# Fitting a minibinder to a YwqK family antitoxin

How do you grip a surface that is both greasy and acidic? This site on a YwqK family antitoxin from Nocardioidaceae sets aromatic and aliphatic side chains among aspartates, glutamates and a few basic residues. A binder has to cover the nonpolar parts without leaving buried charges unpaired.

The target sequence: MTEPRLVPDSELDFDEDLVFTDGGKPFTGVAFEESAIRGRSEVTYRDGLQDGPARDWYPSGVLKGESWHVQGVPHGPAREYDESGKLREEATYSHGVRVLLRVLDDEGRIVREERIDPNGEAAQVLNRMRREYEWDEPTDR

The starting 73-residue minibinder: MKKKKISKELVRELGRYIGREEIIEFLAQFKAVETLEELEELFEEFKKVFSGIPEESLERIYELLLEAFEAAQ

This is the structural model for those sequences.
């Protein structure tokens, strides 16, 4: 069993194709950064591309956001929280296209919901990406 | 004039919401910006194309773009 490499973000570089490297080799693992002002962040890479979860926290240690990528493309849920830990936005990305957005109020009620227009330009992009990349579709909530 | 240096933080902030190919294309446009007015126009177009980015993230992205722009002056 191999534990993921966990390295400071400062060890990574990137090229013009946005491939992240450690010592000139495409990085696989988790890169982290800590700041007293912005808090901690963690980003998961595979072969130099974002792949898997990314998370960030407020300086207080409360989760601020989380998202998922496949091969450098947003794919899966994306959640944003306020400093009290309440969920404020929940989106679903598929093949780089936001297919669902929900905005919540202080009581956790959905006050805005946006779904992709199946006849719009974003749906055309989504359909092209689906033909190129055979990734499992994210589950709506 | 110096070339604009793209920070790792800028790439990561963009990458939270935008796919790699779109980021590459956007950064190519940013590298061609020569004036503050052009930067502001590019950023307004960015916000129209990529709706739904949280305001805090938009503010940070703009700060990072501006830092790179000013450093290249």
């Amino acid at each position: 069993m191999t534990e993921p490499r966990l390295v400071p973000d400062s060890e990574l570089d990137f090229d013009e194709d946005l491939v992240f490297t450690d010592g000139g080799k495409p990085f696989t693992g988790v890169a982290f950064e800590e700041s007293a002002i912005r808090g901690r962040s963690e980003v998961t890479y595979r072969d130099g591309l974002q792949d898997g979860p990314a998370r960030d926290w407020y300086p207080s240690g409360v989760l601020k956001g989380e998202s998922w990528h496949v091969q450098g493309v947003p794919h899966g849920p994306a959640r944003e929280y306020d400093e009290s830990g309440k969920l404020r936005e929940e989106a679903t990305y598929s093949h780089g296209v936001r297919v669902l957005l929900r905005v919540l109020d202080d009581e956790g009620r959905i006050v805005r919901e946006e779904r992709i227009d199946p006849n719009g330009e974003a749906a055309q992009v989504l359909n092209r990406m689906r033909r190129e990349y055979e990734w499992d579709e994210p589950t709506d909530r | 004039m110096k070339k604009k240096k793209i920070s790792k933080e800028l790439v990561r902030e963009l990458g939270r919401y935008i796919g790699r190919e779109e980021i590459i294309e956007f950064l190519a446009q940013f590298k061609a910006v020569e004036t503050l007015e052009e930067l502001e126009e590019l950023f307004e177009e960015f916000k129209k194309v990529f709706s739904g980015i949280p305001e805090e993230s938009l503010e940070r992205i703009y700060e990072l773009l501006l830092e790179a722009f000013e450093a290249a002056q």

Nothing here is measured: the complexes are predicted, and each effect on binding is computed from their interfaces. All mutations are in the binder, and each mutant is built on and compared with the running best.

## 1. What do Y17F and E56R do?

Predicted affinity holds steady, and the starting design stays. Position 17 only grazes the target, with or without its hydroxyl. R56 gives up the salt bridge to target K64, which appears dispensable.

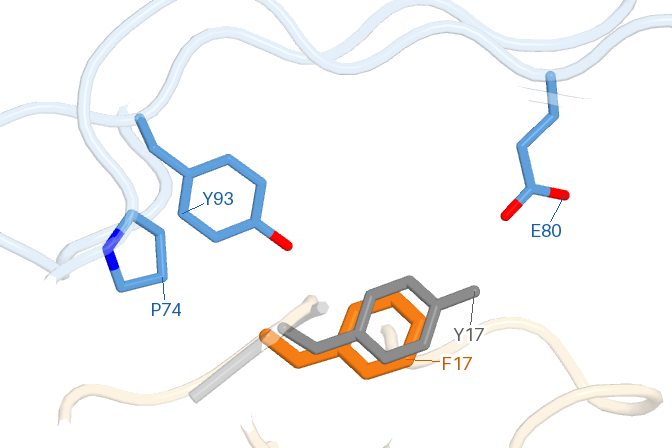
Y17F near target P74, E80 and Y93, with the old side chain gray, the new one orange and the target's residues blue. Only one of the repeated predictions is pictured each time, with dashes for its possible hydrogen bonds; the text goes by what most predictions agree on, which may be fewer bonds.

## 2. How does the binder respond to K8E and I18V?

It underperforms in silico. K8, in helix 1, hydrogen-bonds to the backbone of target D9 and L12. Glutamate still lies against target F14 and F20, but loses those bonds and puts negative charge beside target D9. That seems the likelier cause, since position 18 makes little contact either way.

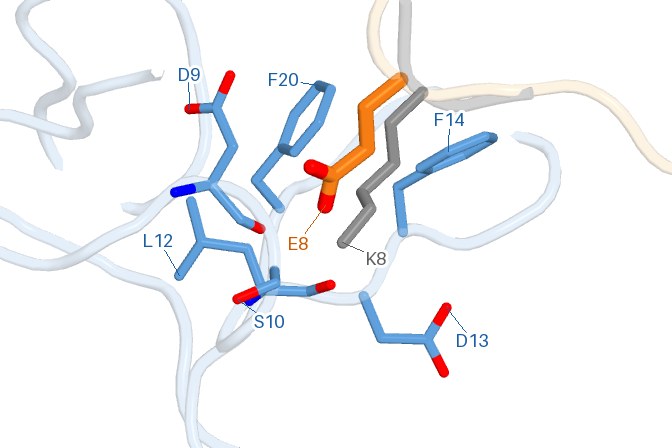
K8E among target D9, L12, F14 and F20.

## 3. What comes of I6V, K8F, Y17W and R20Q?

Predicted affinity falls sharply. V6 still meets target F14 and W17 settles against target E80, but F8 cannot donate hydrogen bonds as lysine does. Q20, in helix 2, loses arginine's contact with target L49 and its backbone bond to target G72. Either position could be responsible.

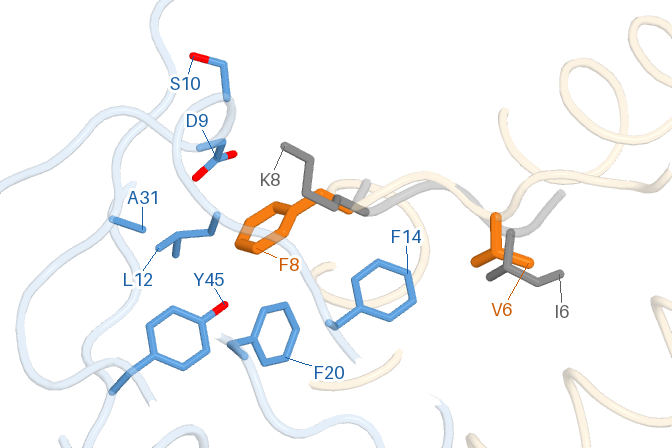
K8F and I6V with target D9, L12, F14 and F20.

## 4. What happens with K8H and I24V?

This mutant outperforms in silico and becomes the running best. Histidine keeps the bonds to the backbone of target D9 and L12, and rests against target D9 and F14. V24 covers target D17 and L18 as isoleucine does, while binder R12 gains a hydrogen bond to target S41.

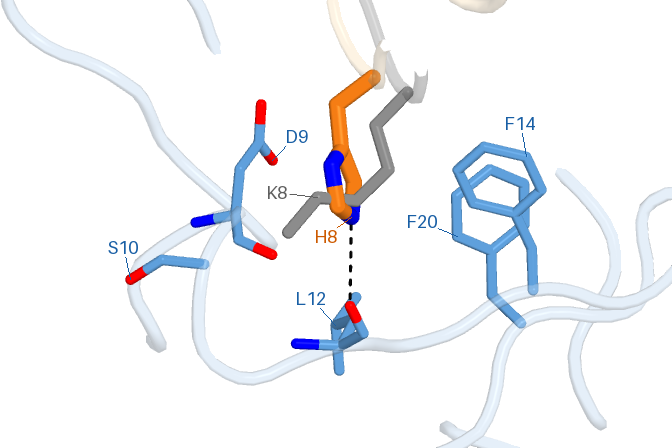
K8H beside target D9, L12, F14 and F20.

## 5. Where do R16K and E21R lead?

By the model, this pair is far less likely to bind. In the running best, R16 forms salt bridges with target D56 and E80, and E21 sits near target E132. Reversing that last charge looks attractive, but the mutant cannot be placed reliably, so its contacts offer no explanation.

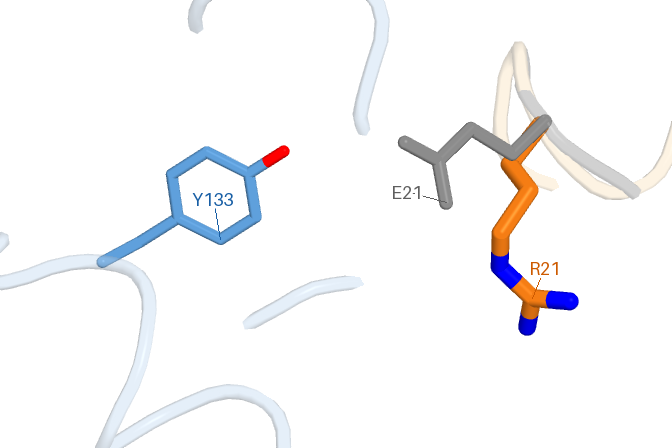
E21R near target Y133, with the mutant overlaid on the earlier design's pose.

## 6. Do K3E and V24I make a difference?

The model sees essentially none, so neither is kept. Position 3 stays clear of the target, and I24 again covers target D17 and L18. Since restoring isoleucine costs nothing apparent, K8H probably drives the gain in mutant 4.

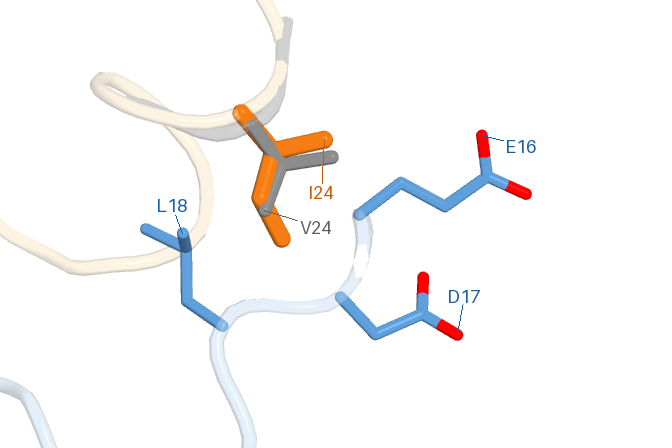
V24I against target E16, D17 and L18.

## 7. How do S51D and E56Y fare?

They match the running best in silico without replacing it. Loop position 51 loses only a glancing contact with target R98. Y56, in helix 4, trades the salt bridge with target K64 for a hydrogen bond to target E80, perhaps an even exchange.

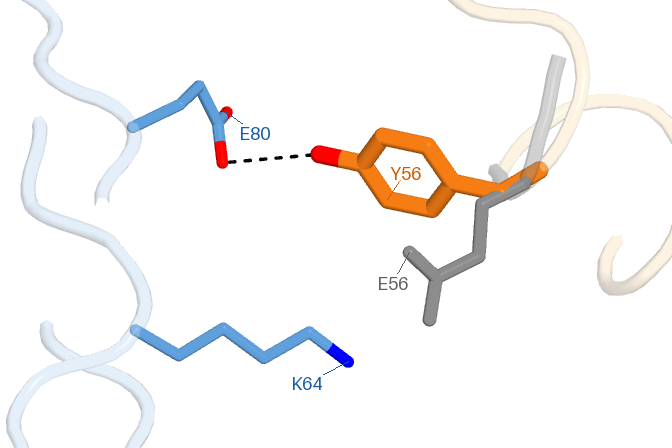
E56Y with target K64 and E80.

## 8. What follows from G19Y and R20M?

The mutant underperforms badly in silico, with no dependable binding arrangement. G19 sits in the loop before helix 2, skimming target G72, V73 and P74, where a tyrosine may not fit. Methionine also lacks the group with which R20 bonds to the backbone of target D17. The effects cannot be separated.

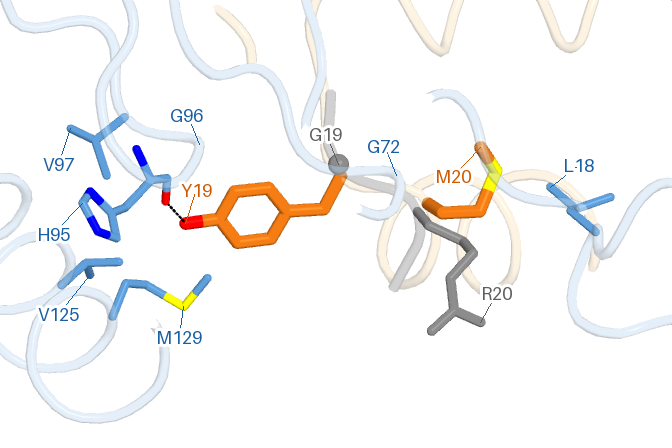
R20M and G19Y with target L18, G72, H95 and G96.

## 9. What is the effect of G15S and R16K?

Predicted affinity rises, and both mutations enter the running best. S15 preserves the backbone hydrogen bond to target H69, while K16 pairs with target D56 but no longer with E80. These contacts don't explain the gain, though serine may steady helix 1 better than glycine. R16K also appears in mutant 5, so suspicion there shifts to E21R.

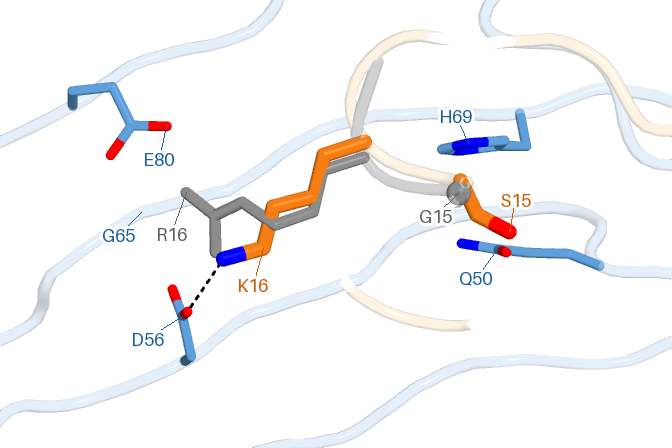
R16K and G15S near target Q50, D56, H69 and E80.

## 10. How does the model treat R12K and E21R?

It finds the mutant much less likely to bind. R12 bridges target D9 and E33, hydrogen-bonds to target S41 and lies across target V43; lysine holds none of these. The binder docks differently, with R21 pairing with target D56 and E80. Losing arginine's broad, forked head may release the original arrangement, or R21 may draw the binder away.

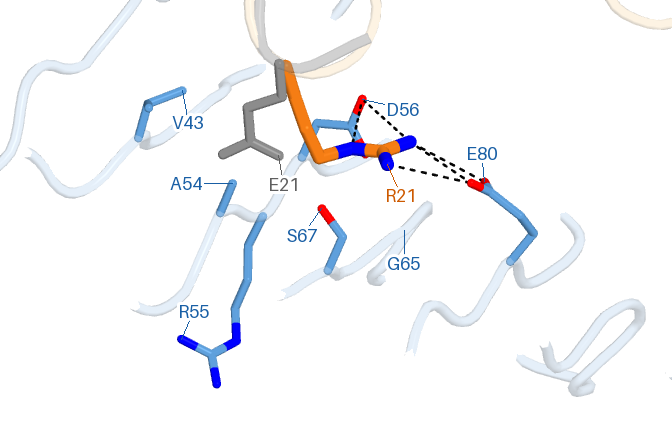
E21R near target R55, D56 and E80, with the earlier binder overlaid on the mutant's pose.

## 11. What do S15M and E22S change?

Predicted affinity drops. M15 keeps the backbone bond to target H69 and adds contact with target F20, Y45 and Q50, while position 22 stays off the interface. Binder R12 no longer nestles against target S41, and binder G52 loses its backbone bond to target R98, so the extra bulk may nudge the binder out of place.

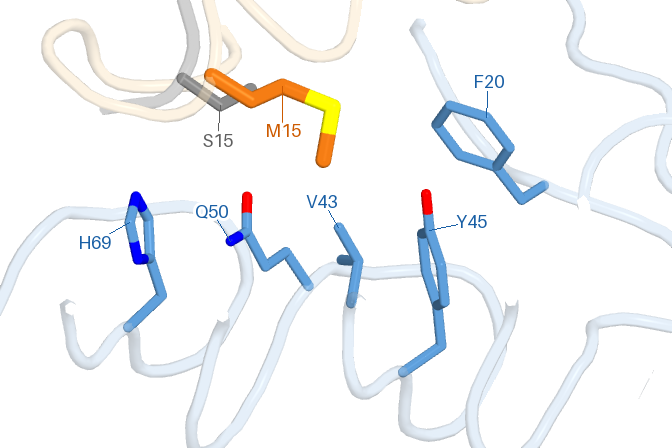
S15M among target F20, Y45, Q50 and H69.

## 12. What about I6W, H8Y, E9M and P54E?

Together they underperform by a wide margin in silico. W6 leaves target F14, Y8 lacks histidine's bonds to the target backbone, and M9 forfeits the salt bridge to target R38. E54 brings negative charge near target E80 and E89. Binder R12 also swaps its polar partners for target D56, leaving no single culprit.

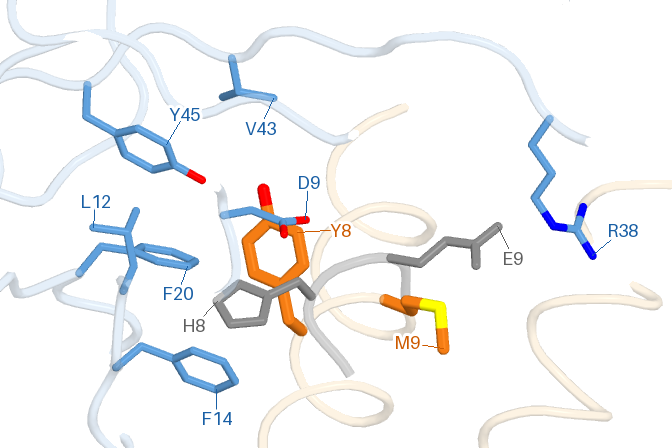
H8Y and E9M with target D9, F14, F20 and R38.

## 13. How do I18T and R20N compare?

Predicted affinity is about level, and the running best stands. T18 remains peripheral. N20 drops the contacts with target D17 and L49, yet still lies against target L18 and keeps the backbone bond to target G72. Q20 in mutant 3 lacks that bond, hinting that it matters more than arginine's charge.

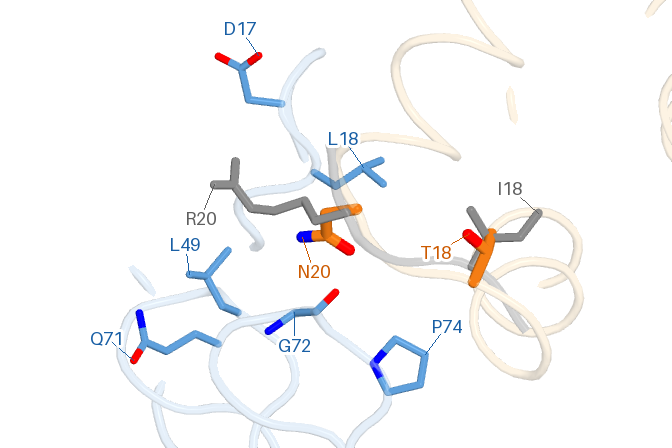
R20N and I18T near target D17, L18, L49, G72 and P74.

## 14. What results from S7W and V24K?

The model rates binding as far less likely. K24 gains a salt bridge to target D17, but places a charged residue against nonpolar target L18. W7 only brushes target F14, and neighboring binder I6 loses its hold on that ring. Disturbed hydrophobic packing plausibly outweighs the new ion pair.

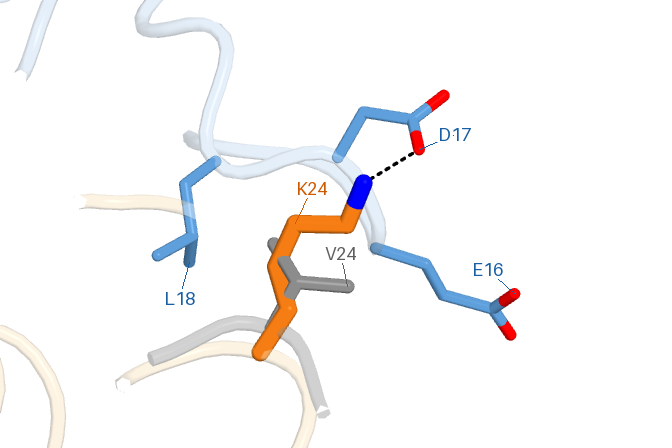
V24K beside target E16, D17 and L18.

## 15. What happens under V11G and I18M?

Predicted affinity plunges, and no convincing complex emerges. V11 normally nestles among target F14, L18 and F20. Glycine would empty that space and loosen helix 1, making it a stronger suspect than the change at peripheral position 18.

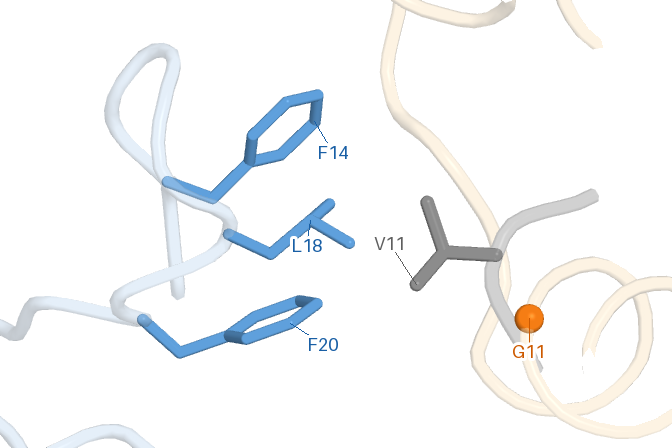
V11G with target F14, L18 and F20.

## 16. Do I18V and E56A matter?

Not noticeably in silico, and neither is carried forward. V18 skims target P74 as before. A56 abandons target K64 at no net cost, though a new hydrogen bond from binder Y17 to target E80 may compensate. The tolerance of I18V points further toward K8E as the problem in mutant 2.

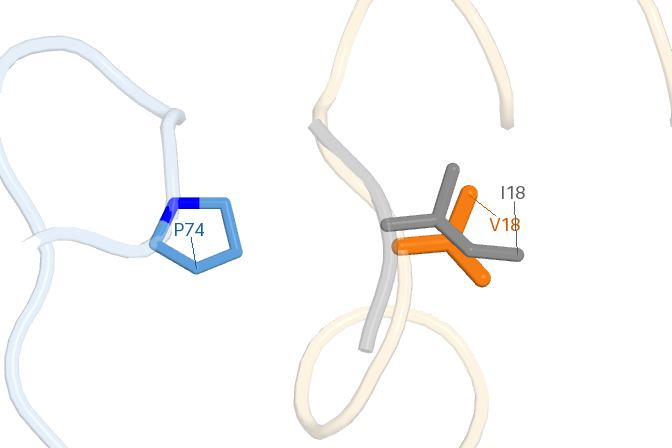
I18V next to target P74.

## 17. What do L14M, E22A, S51P and G52H bring?

By the model, the mutant is more likely to bind, and all four join the running best. H52 replaces glycine's backbone bond to target R98 with side-chain packing against target Y93 and R98, both good partners for a flat ring. M14, A22 and P51 make no lasting target contact, but may help by shaping the binder.

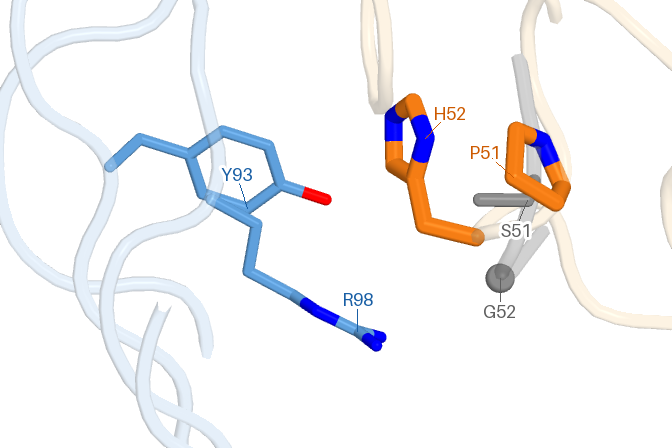
G52H and S51P near target Y93 and R98.

## 18. How do K16Y and G19D play out?

The pair underperforms in silico. Y16 hydrogen-bonds to target E80 and the backbone of target R79, but surrenders the salt bridge to target D56. D19 presses a carboxylate against nonpolar target V73, and binder E56 parts from target K64. The poorer charge matching may explain the decline.

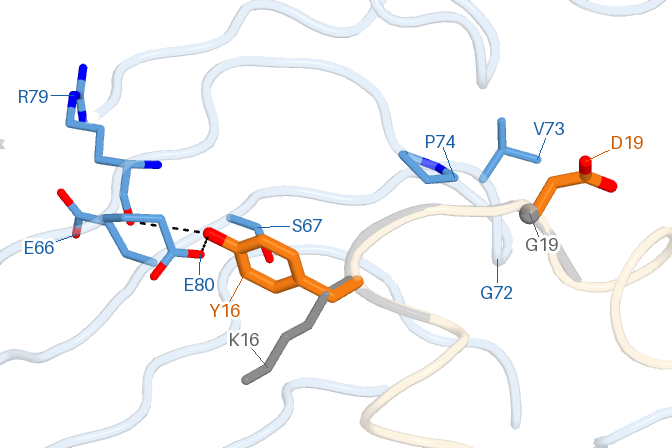
K16Y and G19D with target S67, V73, R79 and E80.

## 19. What do I6R, E9K, S15E and K16R add up to?

Predicted affinity falls steeply. R6 loses target F14, and K9 faces target R38 with like charge. E15 keeps the backbone bond to target H69 but adds bulk against target Q50. R16 regains target E80, which apparently cannot offset all this, and binder R12 lets go of target E33 and S41.

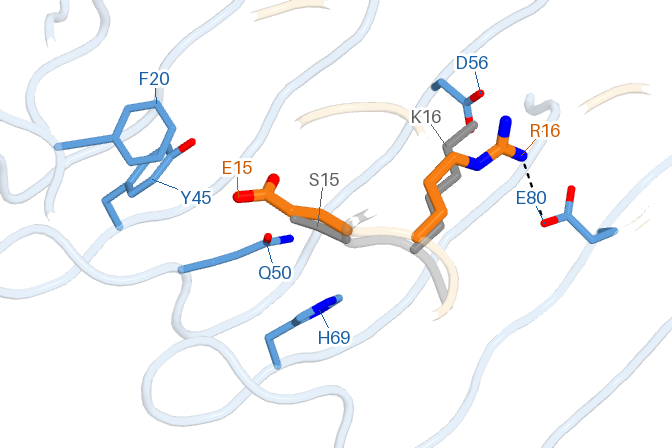
S15E and K16R near target Q50, D56, H69 and E80.

## What this target wants from a binder

The overall best is mutant 17, which carries K8H, L14M, G15S, R16K, E22A, I24V, S51P and G52H. It far outperforms the starting design in silico, and its interface is predicted with confidence.

Its sequence: MKKKKISHELVREMSKYIGREAIVEFLAQFKAVETLEELEELFEEFKKVFPHIPEESLERIYELLLEAFEAAQ

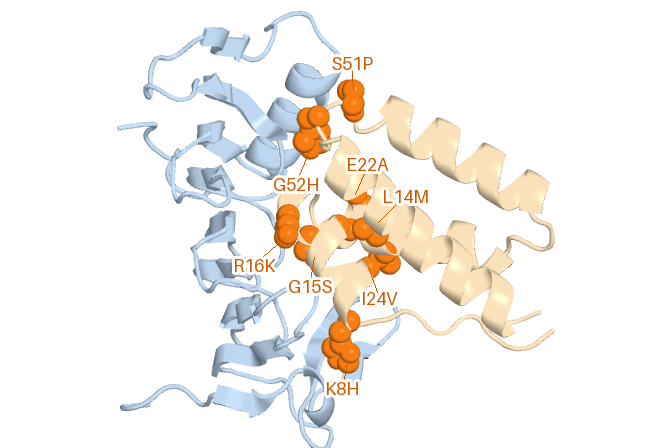
The whole final complex, with the target pale blue, the binder pale orange and side chains that differ from the start as orange spheres.

The predictions favor aliphatic side chains at binder positions 6, 11, 23 and 24, covering the target patch of F14, L18 and F20. Beside it, position 8 suits a donor that reaches the target backbone, preferably histidine.

They also favor matched charges: binder E9 for target R38, binder R12 for target D9 and E33, and a basic residue at 16 for target D56. Binder position 15 does best when small, with its backbone bonded to target H69. Position 20 can be arginine or asparagine, both preserving the backbone bond to target G72, and histidine at 52 suits target Y93 and R98. Binder positions 18 and 56 tolerate variety.

The mutations to avoid, by the model, empty or charge the hydrophobic contacts, enlarge S15 or G19, or bring like charges together at 8 or 9. Arginine at 21 is also suspect. Because every mutant combines mutations, these preferences remain inferences.